# Side-chain chemistry of a minibinder against a STAS/SEC14 domain

How can a small helical protein cover exposed nonpolar groups while also satisfying the polar and charged groups beside them? This was the problem posed by a site on a STAS/SEC14 domain-containing protein from Sphingomonas, where a loop bearing valine and prolines lay beside a helix that mixed greasy side chains with arginines.

Target sequence: MYSIVFRPELNLLDIAWTGLMTETMARAYVEEGQARFRRSGFRAGYRFRLDLSQVHVPPPASVELILAGLSDVPRAGRIAVVTTSTITRLQIRRMLPRPYVVVFDTAEGALAWLVGSPSAEIAA

Starting binder sequence: SKADLVQAIAENIDEVDEDPGMTPAEKVSAFKEMLNAIDSNGATSPKAKRLRRRLLRLIAYYKARI

Backbone model:
Amino acid sequence: MYSIVFRPELNLLDIAWTGLMTETMARAYVEEGQARFRRSGFRAGYRFRLDLSQVHVPPPASVELILAGLSDVPRAGRIAVVTTSTITRLQIRRMLPRPYVVVFDTAEGALAWLVGSPSAEIAA
Amino acid sequence: SKADLVQAIAENIDEVDEDPGMTPAEKVSAFKEMLNAIDSNGATSPKAKRLRRRLLRLIAYYKARI
Repeated sequence: MYSIVFRPELNLLDIAWTGLMTETMARAYVEEGQARFRRSGFRAGYRFRLDLSQVHVPPPASVELILAGLSDVPRAGRIAVVTTSTITRLQIRRMLPRPYVVVFDTAEGALAWLVGSPSAEIAA
Repeated sequence: SKADLVQAIAENIDEVDEDPGMTPAEKVSAFKEMLNAIDSNGATSPKAKRLRRRLLRLIAYYKARI
């Protein structure tokens, strides 16, 4: 399951997933995400925290479906992904190999980086 | 469901094993995560048991190459 929260006061999109990211859930997420972005007023350059710390082994097909289905929404200026999973880290490295995407062990560290604490890492 | 989890694990095994950008240590860590997912979710179907045996072989194989 997933949650989508827009926090306009921080220019922050705050998303969490828990459990198994099935293709059915991924399609529902893409449809809801498209609708919520249209209503949000968010423009490219927003902050994005993606908490995957409670996700079970992500199916590669679901991850690809999400990336493709949300490819046309406004682009985030920075994406902080929260996970300690080796599998999830490697999926992010393969599918989002961008310098504005950084992985964090904790939601708190991710938020601190997004809101302007200078702890930027040199991304590979 | 347990069957959906087992299928997700099957797909991830192939992607990890075939990824030339992963070190042996990274592969061992990923395969151990999958093994733990099978065990902690009580997946005991014939397919789950086959994947568990495959994971143990892959862990041993890549541990030797660290």

Every effect on binding described here, like every structure, was predicted by computation and not measured.

In the starting model, binder helix 1 ran along the target stretch from V57 to P60. Helix 2 faced target S85, T86, I87, L90 and R93, and the loop between the binder helices approached target R93 and R94. Below, target residues are always marked as such, and all others belong to the binder.

## Step 1: A30S and E33D

The helix 2 mutations A30S and E33D were expected to reduce affinity greatly relative to the starting design, which was retained. E33 had packed against target S85, T86 and I87 and hydrogen-bonded to target S85 and T86, including the latter's backbone. A30 had only grazed target T86 and I87. The variant could not be placed reliably on the target. Aspartate may have been too short to reach glutamate's partners, although the polar serine could also have contributed.

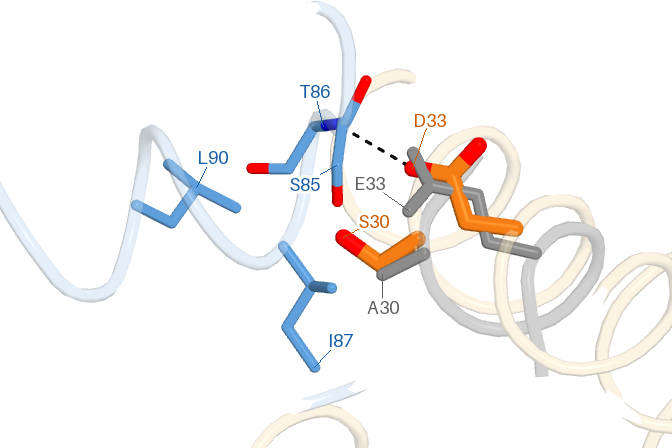
E33D and A30S near target S85, T86, I87 and L90, with old side chains in gray, new ones in orange and target residues in blue. Each close-up shows one of several predicted models, with close polar atoms joined by dashes; some don't hold up in repeat predictions, and the text doesn't count them.

## Step 2: N12A, A30G and A37S

Combining N12A, A30G and A37S was expected to reduce affinity sharply, so the starting design stood. On helix 1, N12 had nestled against target V57 and P60 while hydrogen-bonding to target Q91 and the backbone of target P58. A30 and A37, on helix 2, had made only light contact. No dependable complex emerged. Alanine's side chain cannot form hydrogen bonds, which offers one explanation, but glycine may also have loosened helix 2.

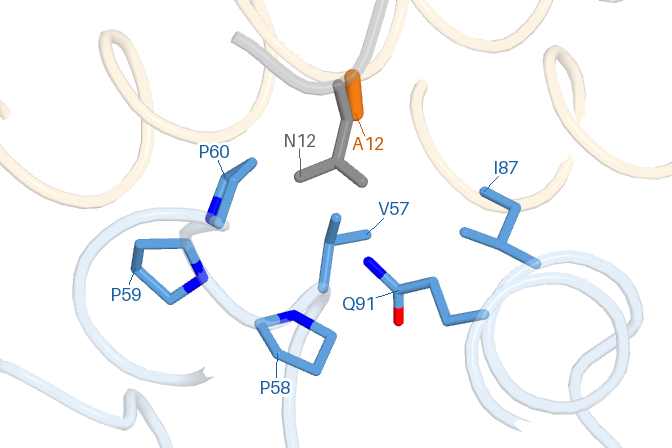
N12A among target V57, P58, P60 and Q91.

## Step 3: V16I and N41F

Together, V16I and N41F were expected to enhance affinity, and this variant became the best design so far. On helix 2, N41 had scarcely reached target H56, whereas F41 packed against it. On helix 1, I16 brushed target I87 where valine had made no lasting contact, and the unchanged L5 gained packing against target V57. An aromatic ring offers histidine a broad face to rest on, a plausible benefit, though neither mutation was tested alone.

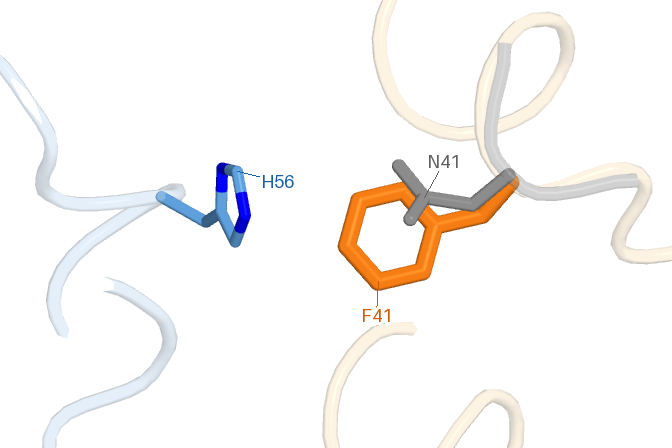
N41F beside target H56.

## Step 4: E11D, E15P and A43L

The set E11D, E15P and A43L was expected to enhance affinity and was carried forward. On helix 1, E15 had packed against target P60 and formed a salt bridge with target R94, but it also lay near the like-charged target E64. P15 kept just a glancing contact with target R94. D11 touched target P60 as E11 had, and loop position 43 made no persistent contact before or after. Relief of charge repulsion may have helped, but the contacts explain this gain poorly, especially as proline usually strains a helix.

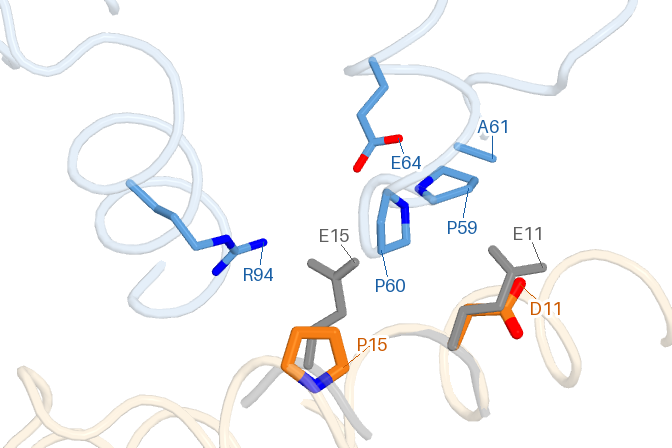
E15P and E11D near target P60, E64 and R94.

## Step 5: P15D, G21S and F41L

Introducing P15D, G21S and F41L was expected to reduce affinity, leaving the step 4 variant as the best design so far. Both D15 and the unchanged D19 gained salt bridges with target R94, while loop position 21 still only skimmed target R93. L41 packed against target H56 as phenylalanine had, and L5 shifted from target V57 to target H56. Losing the ring or displacing L5 may have been costly. Added salt bridges were no guarantee of improvement.

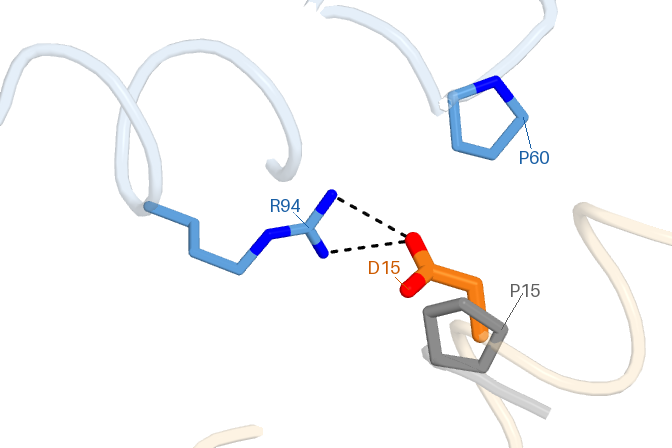
P15D with target P60 and R94.

## Step 6: A8E and M34Q

A large reduction in affinity was expected from A8E with M34Q, and neither was kept. A8, on helix 1, had rested against target P59, and M34, on helix 2, against target I87. The variant had no trustworthy binding geometry. Both mutations put polar groups where nonpolar surfaces had met, so the cost of stripping away their water is a reasonable explanation.

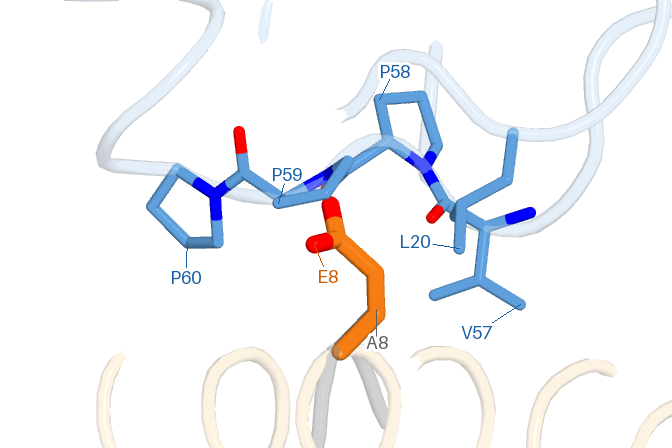
A8E, laid onto the earlier design's pose, near target L20, V57, P59 and P60.

## Step 7: L5V and N12D

On helix 1, L5V and N12D were expected to reduce affinity severely and were dropped. L5 had covered target V57, and N12 had bonded to target Q91 and the backbone of target P58. The new arrangement was too uncertain to read. Aspartate matches asparagine in size but adds a charge and lacks its hydrogen-bond donor. Since proline's backbone can only accept hydrogen bonds, that donor probably mattered, although valine's shorter reach may have hurt too.

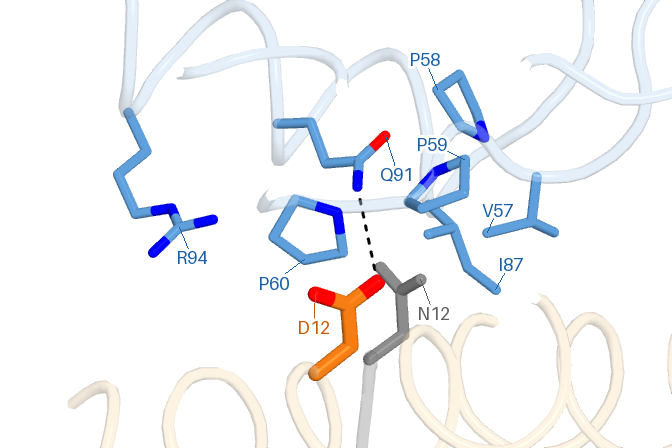
N12D among target V57, P58, P60 and Q91.

## Step 8: L5M and E26D

Pairing L5M with E26D was expected to reduce affinity greatly, so the step 4 design remained. On helix 2, E26 had laid its carbon chain against target L90 and paired its carboxylate with target R93. D26 did neither and merely grazed target T86. Meanwhile, M5 packed against target L20 in place of target V57. Glutamate's length appeared useful, but the two changes could not be separated.

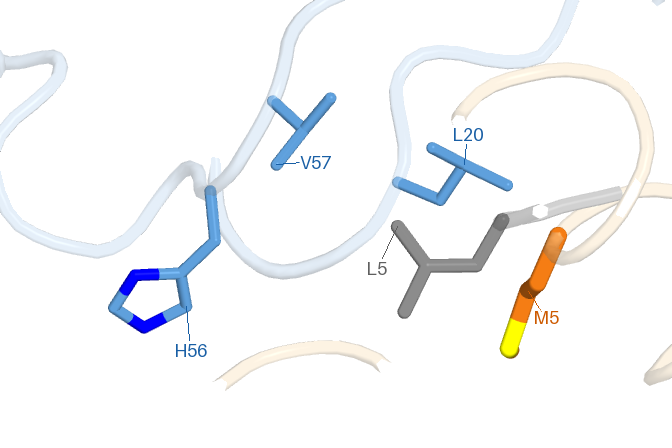
L5M near target L20, H56 and V57.

## Step 9: E26Q, E33N and F41L

With E26Q, E33N and F41L, all on helix 2, expected affinity fell steeply, and the variant was set aside. No reliable pose was found. Neutral glutamine could not reproduce the salt bridge to target R93, and asparagine offered less reach and no charge toward target S85 and T86. F41L had been compatible with a defined complex in step 5, so suspicion fell mainly on the loss of the glutamates.

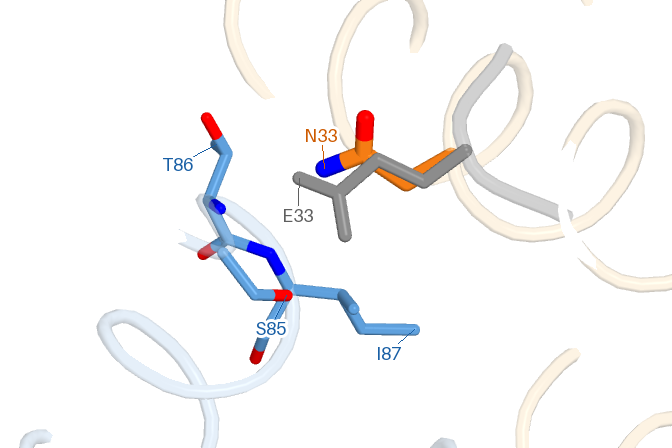
E33N beside target S85, T86 and I87.

## Step 10: E26R, A37S and F41D

The mutations E26R, A37S and F41D were expected to reduce affinity and were not adopted. R26 gave up the packing against target L90 and placed a positive charge near target R93, its former salt-bridge partner. D41 hydrogen-bonded to target H56 but no longer packed against it. Target V57 lost its contacts with L5 and I9, as well as a faint one with position 37. New packing of L5 on target H56 and I16 on target I87 apparently did not compensate.

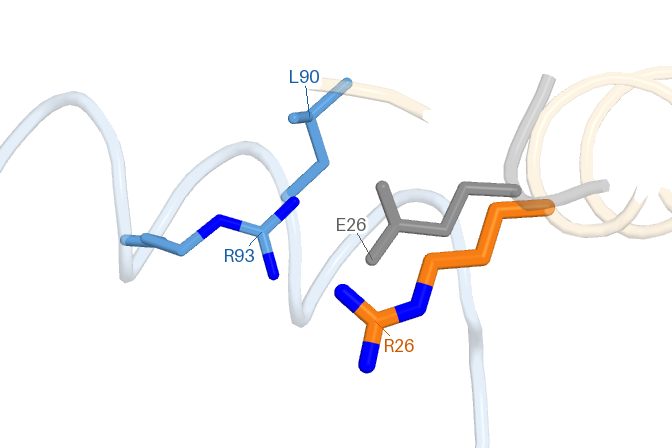
E26R with target L90 and R93.

## Step 11: S1V, D4V and E33Y

Affinity was expected to drop markedly with S1V, D4V and E33Y, so the best design so far was unchanged. S1 and D4, near the N terminus, had made only marginal contact with target L20, whereas E33 had been closely engaged with target S85 to I87. The variant's position on the target was unresolved. E33Y was the likelier cause, since a bulky phenol poorly mimics a carboxylate accepting bonds from hydroxyls and a backbone amide.

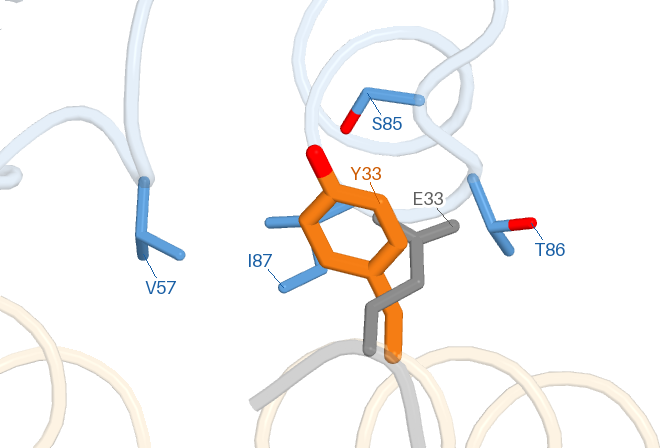
E33Y near target V57, S85, T86 and I87.

## Step 12: D11E and M22K

D11E and M22K were jointly expected to reduce affinity by a wide margin and were discarded. D11 had touched target P60, and M22, in the connecting loop, had lain against target L90. Modelling gave no credible complex. Because D11E simply restored a residue that earlier designs had accommodated, the more probable problem was lysine's charge beside a leucine and close to target R93 and R94.

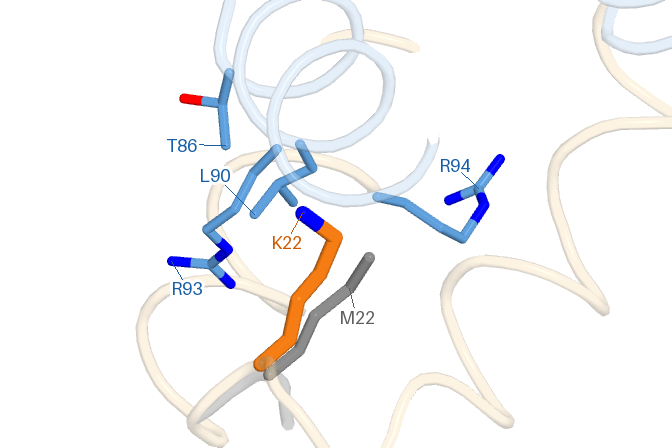
M22K, laid onto the earlier design's pose, near target L90, R93 and R94.

## Step 13: P15E, P24N and M34L

The combination of P15E, P24N and M34L was expected to leave affinity about the same, and the step 4 design was kept. E15 packed against target P60 and R94, and both it and D19 formed salt bridges with that arginine, but the like-charge approach to target E64 returned. L34 preserved contact with target I87 and added target V57. Position 24, on helix 2, stayed out of steady contact, and S29 lost its packing against target T86. Gains and losses may have cancelled.

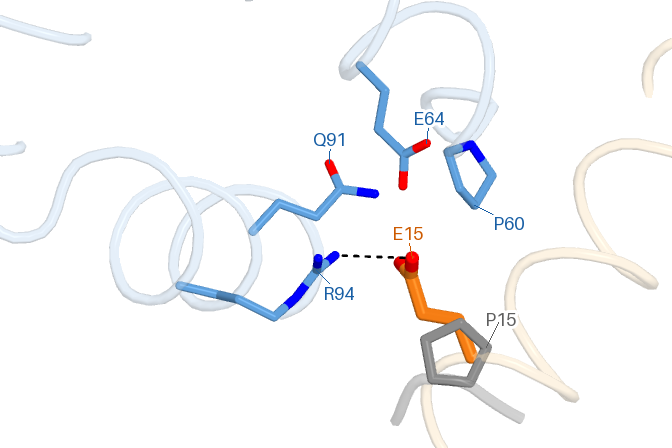
P15E among target P60, E64, Q91 and R94.

## Step 14: E26R and A30I

Making E26R alongside A30I was expected to reduce affinity drastically, and neither was retained. E26 had paired with target R93, while A30 had sat at the edge of contact with target T86, I87 and L90. This variant could not be positioned with confidence, unlike the R26 variant of step 10. The contrast suggested that branched isoleucine added crowding to the charge repulsion, although the other mutations differed too.

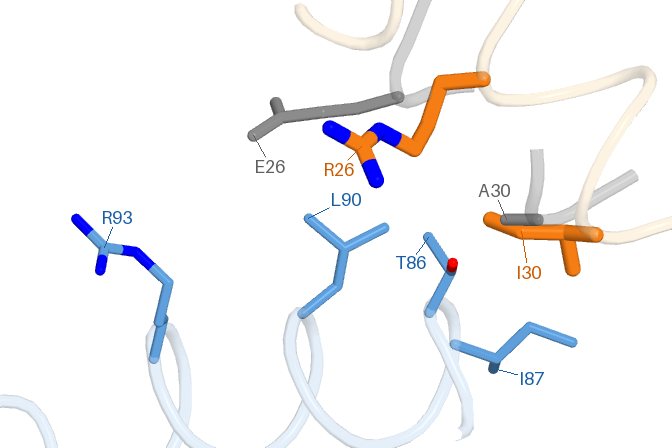
E26R and A30I near target T86, I87, L90 and R93.

## Step 15: E26N and A30S

For E26N with A30S, the expectation was greatly reduced affinity, and the step 4 design again stayed. No clear binding mode remained. Asparagine lacked both the length that E26 had laid against target L90 and the charge it had offered target R93. Serine also brought a hydroxyl to a largely nonpolar spot, as in step 1, so either mutation could have contributed.

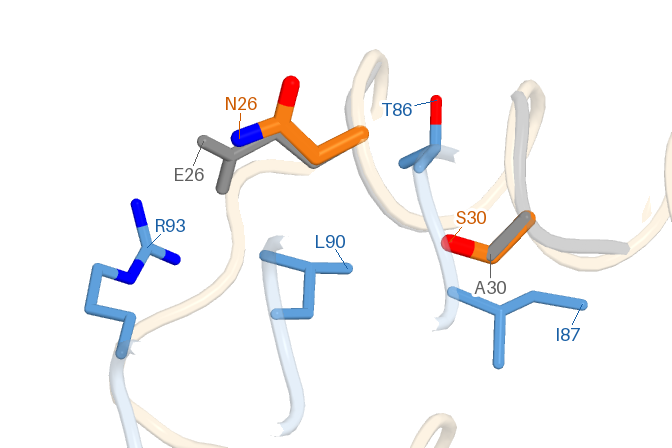
A30S and E26N, laid onto the earlier design's pose, near target T86, I87, L90 and R93.

## Step 16: P15W and F41H

P15W and F41H were together expected to enhance affinity, and both were adopted. Where proline had hardly reached target R94, W15 packed against target P60, L90, Q91, R94 and M95. H41 kept a ring against target H56 and added a hydrogen bond to it. D19 regained its salt bridge with target R94, while D11 lost its packing on target P60. The broad indole plausibly filled space that smaller residues had left open, without repelling target E64, but its share of the gain was not isolated.

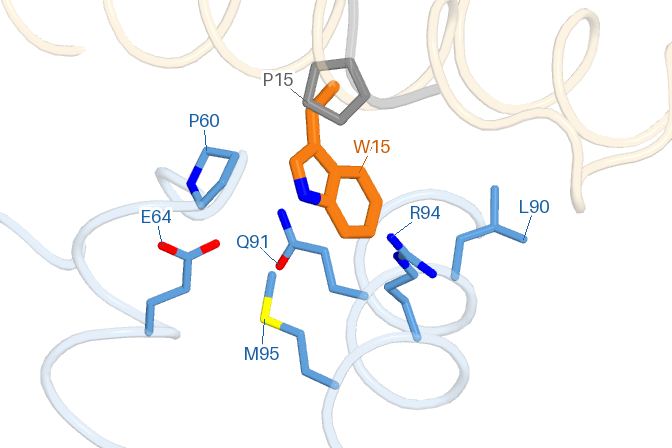
P15W among target P60, E64, L90, Q91, R94 and M95.

## What the predictions favored

The step 16 variant was the best overall, with far higher expected affinity than the starting design. It differed from the start by E11D, E15W, V16I, N41H and A43L.

Final binder sequence: SKADLVQAIADNIDWIDEDPGMTPAEKVSAFKEMLNAIDSHGLTSPKAKRLRRRLLRLIAYYKARI

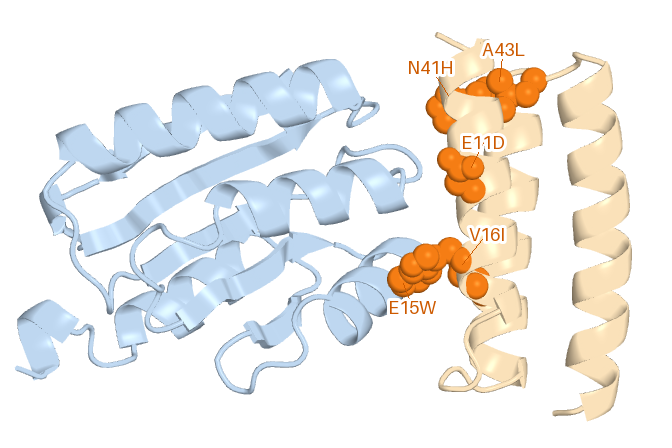
The final complex, with the target in pale blue, the binder in pale orange and side chains that differ from the start as orange spheres.

Because mutations always came in groups, preferences at single positions remain inferences. On helix 1, the predictions favored nonpolar L5, A8 and I9 over target L20, V57 and P59, an asparagine at position 12 to bond with target P58 and Q91, and a large aromatic at position 15 between target P60 and the target helix. In the loop, they favored nonpolar M22 against target L90, with D19 pairing with target R94.

On helix 2, they favored long acidic side chains: E26 for target L90 and R93, and E33 for target S85 and T86, with S29 also bonding to that threonine. A small alanine at position 30, methionine or leucine at position 34 against target I87, and a ring at position 41 against target H56 completed the interface.

The predictions disfavored variants that shortened, neutralized or otherwise replaced E26 or E33, removed the amide of N12, or brought polar or charged groups to positions 8, 22, 30 and 34.